# A helical minibinder against a Verrucomicrobiota protein tyrosine phosphatase

The starting design is a 91-residue minibinder with two helices, rich in arginine and isoleucine. It has no reliably predicted position on its target, a protein tyrosine phosphatase from Verrucomicrobiota.

Target sequence: MEPLHLLFICSKNQWRSTTAEKIYREHPQIKTRSAGTSAKARHTVSTADIQWADLILVMERKHIQRLRASFPAAVKFKDLRVLEIEDRYRFMDPQLVIEIQSAVDPILTEALSNRTDFLEG

Starting binder sequence: LIREIIKIIIRIGRNLLEQLRRMREQMEEIRRMIRELRRRGGPGAEERIRKLQRRLRRKGRKIRALIVKSIKRLIMAIILAIISHIRARLA

The two are predicted to dock like this:
């Protein structure tokens, strides 16, 4: 079965989005990418990243606004969700990991459940 | 510290409740489909109903697992917030 493609977005792509990518990288049913909205990010988000994604998970509401401003056509019909995770953690901080899992796991459970239902009919 | 813990509870709780609402809406739609198939009948209706009933059971199990997992994460997040606060005061 084709894996579900998740794209995690923050501003600089250093702490929050890279942590999320690492947490979910080993899940057998998903593929992950992370990127930043800033031109100075470790990896600045591209149209190719957006087109690749099935689900785009941003850390704050401002990141959705930036994506819509910079990539209006590419994000027009994409599933965009805000996790509301503050920029106050370093990479793999245990509290950041818990906050990411608490926000993402319910979304992922729904998405994967719907795919399983589709396959079984 | 207390204010921080309240923020954690509200954030995790809000995320969970929104996803539960979405999943409950999906389950209610499946129930409506079953009711329509029972009303109309016809060839293959029983098999379609059984498939939809299996989907309902799977979603119910997923919801229960999600609730348990979210409660465990909430407890751990509170514990880590307390530990972090204590460490900051000792530093």
């Amino acid at each position: 079965m084709e894996p579900l493609h998740l794209l995690f977005i923050c501003s600089k792509n250093q702490w929050r989005s890279t942590t999320a990518e690492k947490i979910y990288r080993e899940h057998p049913q998903i593929k992950t990418r992370s990127a930043g909205t800033s031109a100075k990010a470790r990896h600045t988000v591209s149209t190719a990243d957006i087109q690749w994604a099935d689900l785009i998970l941003v850390m704050e509401r401002k990141h959705i606004q930036r994506l819509r401003a910079s990539f209006p056509a590419a994000v027009k019909f994409k599933d965009l969700r805000v996790l509301e995770i503050e920029d106050r953690y370093r990479f793999m901080d245990p509290q950041l990991v818990i906050e990411i899992q608490s926000a993402v796991d319910p979304i992922l459970t729904e998405a994967l459940s719907n795919r399983t239902d589709f396959l079984e009919g | 510290l207390i204010r921080e813990i309240i923020k954690i509870i509200i954030r995790i709780g809000r995320n969970l409740l929104e996803q539960l609402r979405r999943m409950r809406e999906q389950m209610e739609e499946i129930r409506r489909m079953i009711r329509e198939l029972r009303r109309r009948g016809g060839p293959g209706a029983e098999e379609r109903i059984r498939k939809l009933q299996r989907r309902l059971r799977r979603k119910g199990r997923k919801i229960r697992a999600l609730i348990v997992k979210s409660i465990k994460r909430l407890i751990m997040a509170i514990i880590l917030a307390i530990i972090s606060h204590i460490r900051a005061r000792l530093a």

All structures here are computed, and each effect is judged from the modelled interface rather than measured. Mutations are always in the binder. Each variant is made from and compared with the reference, the best design so far.

## Positions along both binder helices

The first variant combines R73→K and L80→F in helix 2, and the predicted effect is negative. One mutation keeps a positive charge and the other enlarges a hydrophobic side chain, but neither design docks reliably, so contacts cannot explain the result.

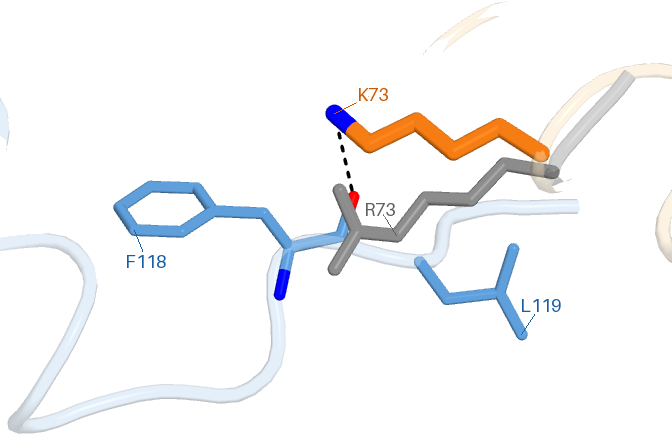
R73→K near target F118 and L119, with the old binder overlaid on the new pose, the old side chain gray, the new one orange and target residues blue. The close-ups each come from a single predicted structure, whose polar contacts are dashed; the text follows the consensus of the predictions, so the two can differ.

With Q19→K and M23→I in helix 1, the design is predicted to bind worse. Adding a charge and a branched side chain leaves its placement uncertain.

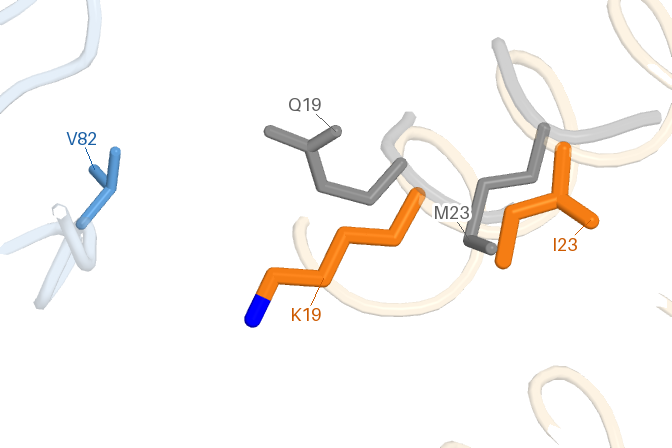
Q19→K and M23→I near target V82, with the old binder overlaid on the new pose.

Pairing I8→L with Q19→R, also in helix 1, decreases predicted affinity. Again there is no dependable interface to interpret.

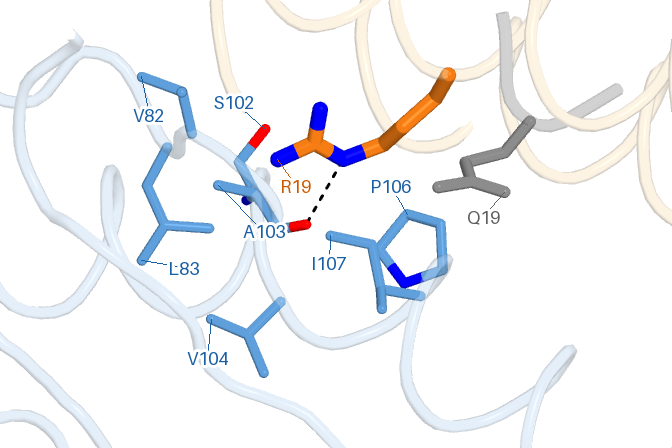
Q19→R with target V82, L83, S102, A103, P106 and I107.

K69→L and L80→K are together predicted to weaken binding. They move a positive charge along helix 2 without settling the pose, and the starting design remains the reference.

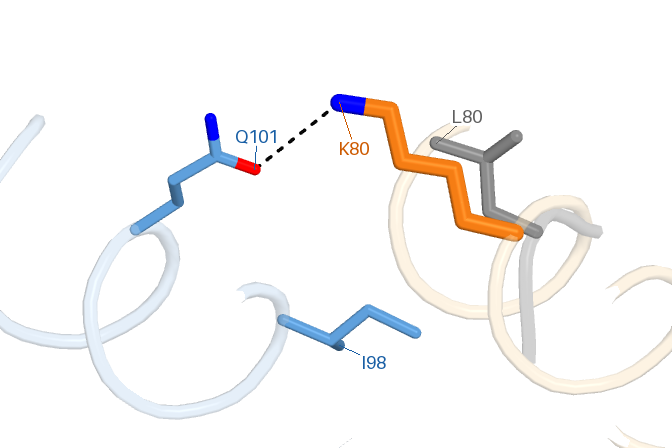
L80→K near target I98 and Q101, with the old binder overlaid on the new pose.

The variant carrying Q19→F in helix 1 and A81→Q in helix 2 is expected to be a far stronger binder. It takes a defined pose, with F19 against target P106, T109 and E110, while binder Q81 only grazes target Q95. An aromatic ring suits proline and the nonpolar parts of its neighbours, so F19 is the likelier contributor, though this pair cannot establish that. Both mutations enter the reference.

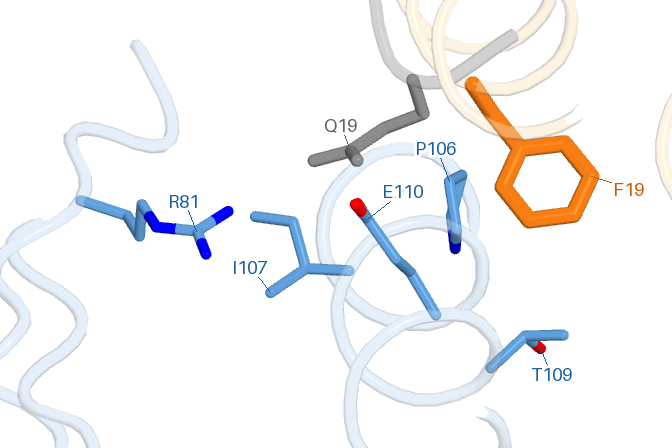
Q19→F with target R81, P106, I107, T109 and E110.

## Helix 2 and the target's C-terminal stretch

R55→M with K62→L leaves predicted affinity about the same. Binder R55 forms a salt bridge and a backbone hydrogen bond with target D117, whereas M55 merely brushes target S113. L62 keeps the lysine's contact with target T109 and adds S113. Binder R58 also loses its salt bridges, but new hydrogen bonds from binder Q26 and K59 to target N114 may compensate. The reference stays.

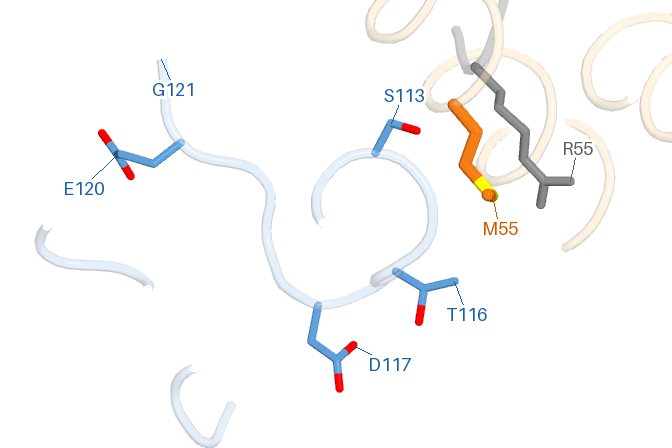
R55→M with target S113, T116, D117 and E120.

Alone, K62→L has an essentially neutral predicted effect and is not kept. Leucine again touches target T109 and S113, while binder R58 and K59 lose their salt bridges to target D117, possibly cancelling any benefit.

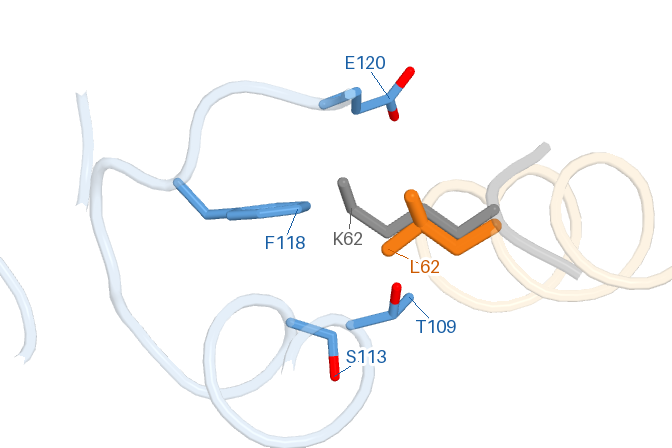
K62→L with target T109, S113, F118 and E120.

The L66→V variant is predicted to bind about as well as the reference, which is retained. Leucine lies against target D105 and P106, and the smaller valine against P106 and T109. Either seems to cover the proline adequately.

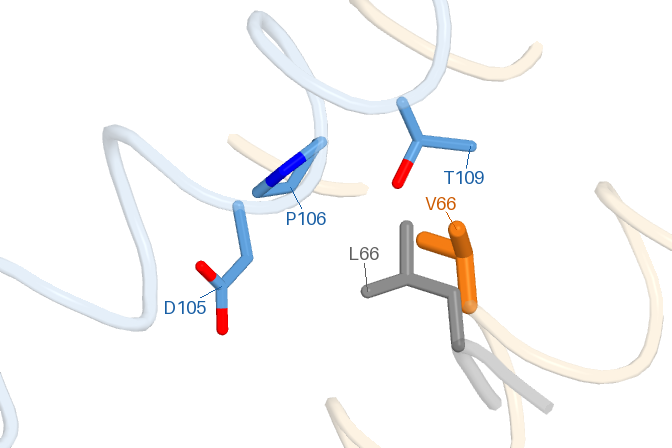
L66→V with target D105, P106 and T109.

## The target's helical face and its acidic flanks

I12→H, in helix 1, is predicted to strengthen binding. Isoleucine scarcely reaches target I98 and S102, while histidine rests against E99 and S102 and hydrogen-bonds to both. A ring that can donate and accept hydrogen bonds plausibly suits this polar patch. Binder L80 also gains contact with target Q95 and I98, and binder Q81 a hydrogen bond to Q95. This variant becomes the reference.

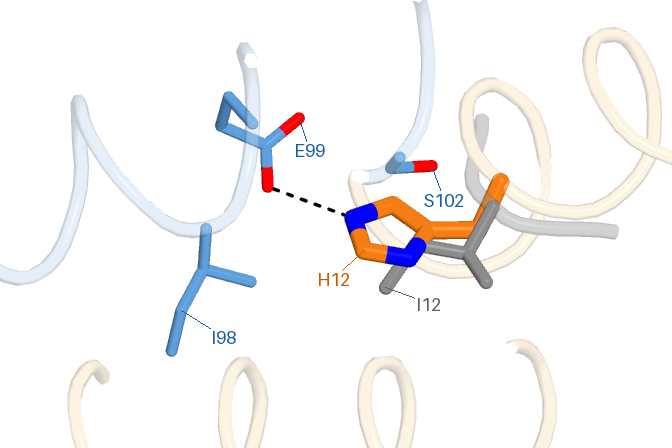
I12→H with target I98, E99 and S102.

With Q26→R in helix 1 and L66→M in helix 2, predicted affinity increases. Position 26 trades a hydrogen bond to target E110 for a salt bridge to D117. Flexible M66 retains the leucine's contacts with target D105 and P106 and extends to T109, while binder R55 gains a salt bridge to target E120. Charge pairing, broader packing or both may be responsible, and both mutations are carried forward.

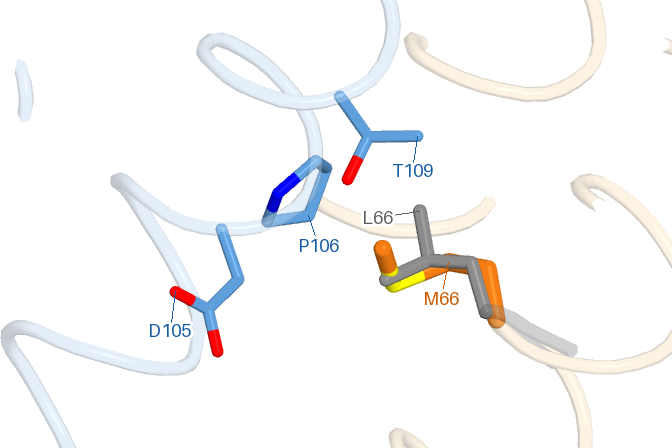
L66→M with target D105, P106 and T109.

R14→L in helix 1 and R58→K in helix 2 make little difference to predicted binding and are not adopted. L14 loses the salt bridge to target E84 and finds no lasting partner. K58 gives up the bridge to target E120, only skimming that residue and T116. These ion pairs appear dispensable.

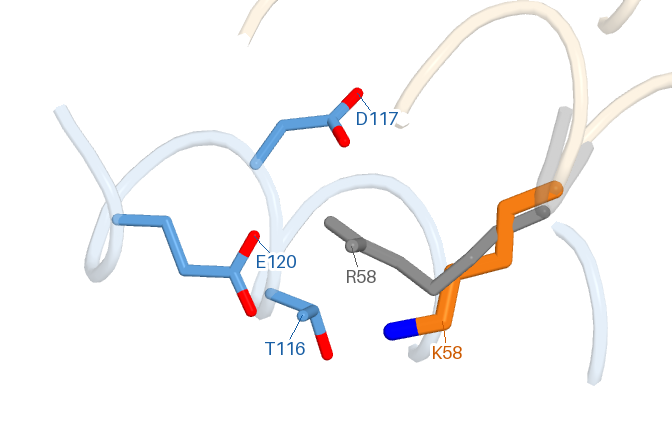
R58→K with target T116, D117 and E120.

Combining H12→Q and F19→N has a strongly negative predicted effect. Q12 keeps a hydrogen bond to target S102 but loses E99. Small, polar N19 touches target P106 and I107, giving up the ring's contacts with T109 and E110. Binder N15 also loses its hold on target S102. The disturbance spreads along helix 1 and cannot be assigned to either mutation alone.

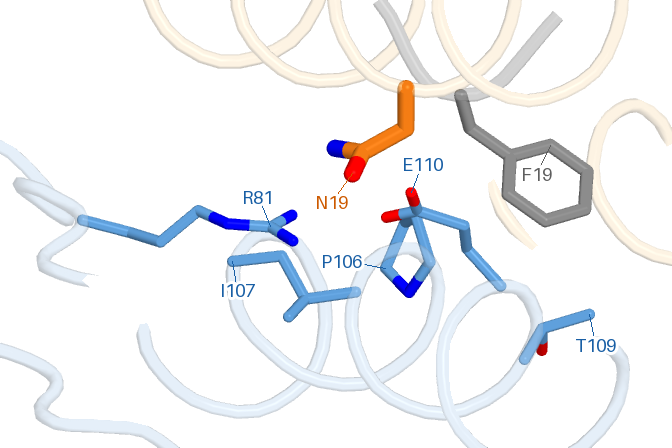
F19→N with target R81, P106, I107, T109 and E110.

The helix 2 variant with R55→H and A77→F is expected to be a weaker binder. Shorter and mostly neutral, H55 loses the salt bridges to target D117 and E120. F77 lies against target Q95, I98 and E99, where alanine made little contact, but binder H12 loses its bond to E99. Lost charge pairing, crowding by the new ring or both could explain the decline.

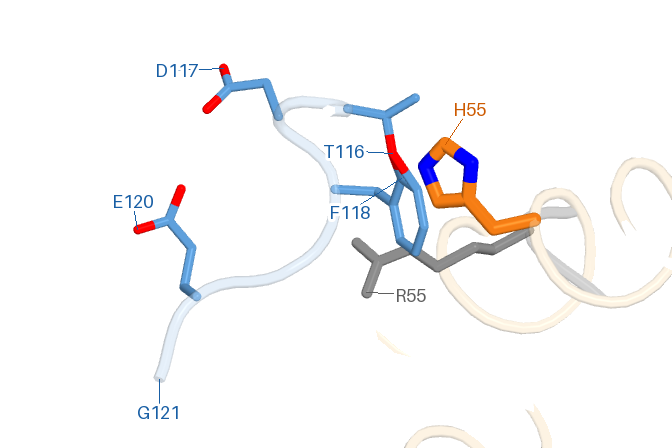
R55→H with target T116, D117, F118 and E120.

## Around target E84, S102 and D105

R14→K leaves predicted affinity essentially unchanged. Lysine preserves the salt bridge to E84 in a target loop, so either cation seems to serve. The reference keeps R14.

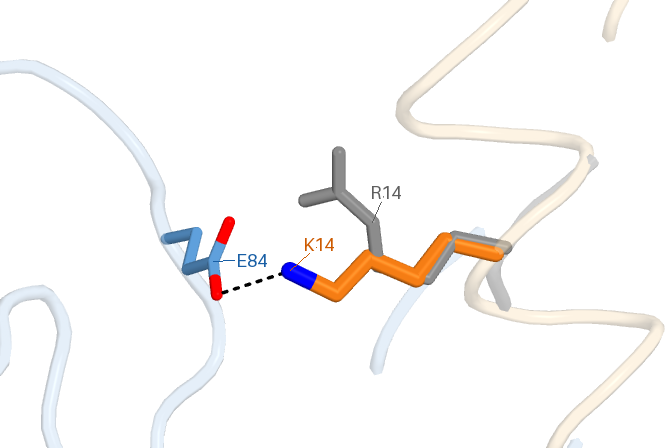
R14→K with target E84.

For N15→R in helix 1, the predicted effect is neutral. Both side chains touch target S102 and A103 and hydrogen-bond to S102. Arginine gives up the bond to the S102 backbone, but reaches the backbone of target L83 and E84 and pairs with E99. The cost of ordering a long side chain may offset these additions, and N15 stays.

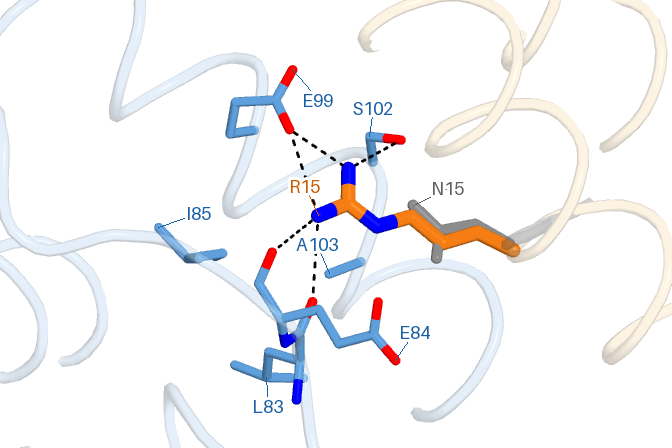
N15→R with target L83, E84, E99, S102 and A103.

With R73→G and Q81→E, the design is predicted to bind about equally well. Glycine gives up the arginine's contacts with target Q101, S102 and D105, including the D105 salt bridge, and hardly reaches I98. However, binder K69 now pairs with D105, and E81 keeps the hydrogen bond to target Q95 while adding a salt bridge to R88. These exchanges may balance, and neither mutation is kept.

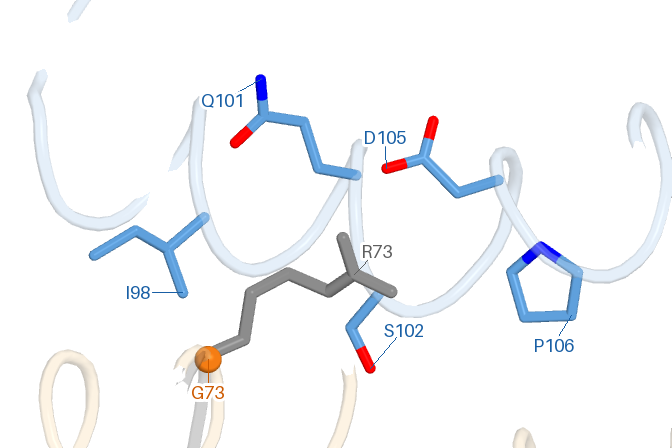
R73→G with target I98, Q101, S102 and D105.

F19→Q together with R73→Y is predicted to weaken binding greatly. Q19 hydrogen-bonds to target R81 and touches P106 and I107, but leaves T109 and E110. Y73 covers the same target residues as arginine, with a hydrogen bond replacing the D105 salt bridge. Binder E4 and H12 also lose target R88 and E99, respectively. Neither mutation is isolated, but both variants that remove F19 fall sharply, suggesting that the ring matters.

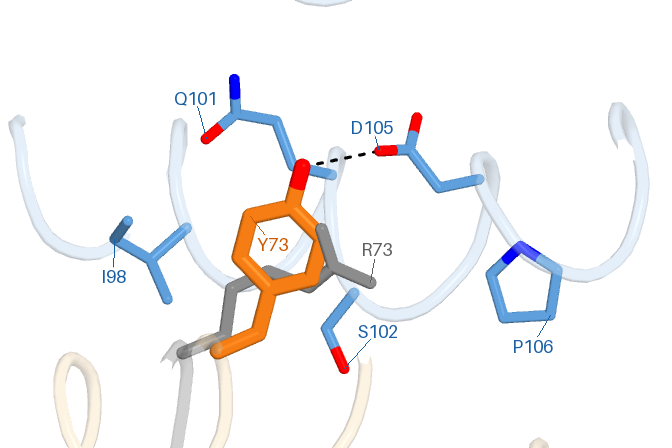
R73→Y with target I98, Q101, S102 and D105.

## The whole interface

The best design carries I12→H, Q19→F, Q26→R, L66→M and A81→Q. It has a confidently modelled interface and is predicted to bind far better than the start.

Final binder sequence: LIREIIKIIIRHGRNLLEFLRRMRERMEEIRRMIRELRRRGGPGAEERIRKLQRRLRRKGRKIRAMIVKSIKRLIMAIILQIISHIRARLA

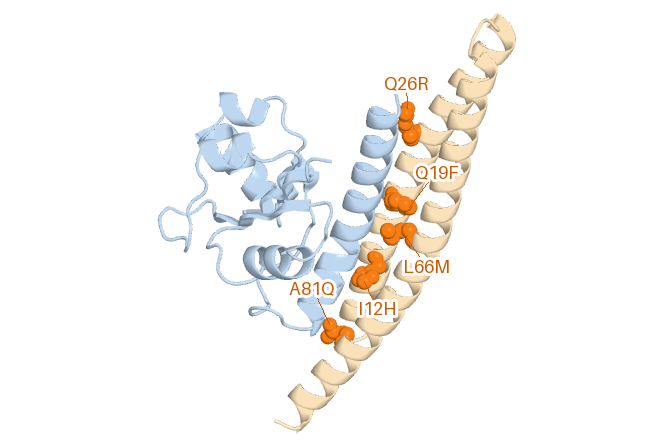
The final complex, with the target pale blue, the binder pale orange and side chains that differ from the start as orange spheres.

The predictions favor a binder that covers the target surface around P106 and T109 with nonpolar side chains: phenylalanine at binder position 19 and, less strictly, methionine at 66. Beside this patch they favor hydrogen bonding, from binder H12 to target E99 and S102, and from asparagine or arginine at 15 to S102. At one end, binder R26, R55 and K59 supply positive charge to target D117. At the other, binder M76 and L80 cover target I98.

Binder positions 14, 58 and 62 appear tolerant, and losing arginine at 55 or 73 is tolerated in variants where other polar contacts form. The predictions argue against polar residues at 19, against pairing H55 with F77, and against combinations that pull binder H12 away from target E99.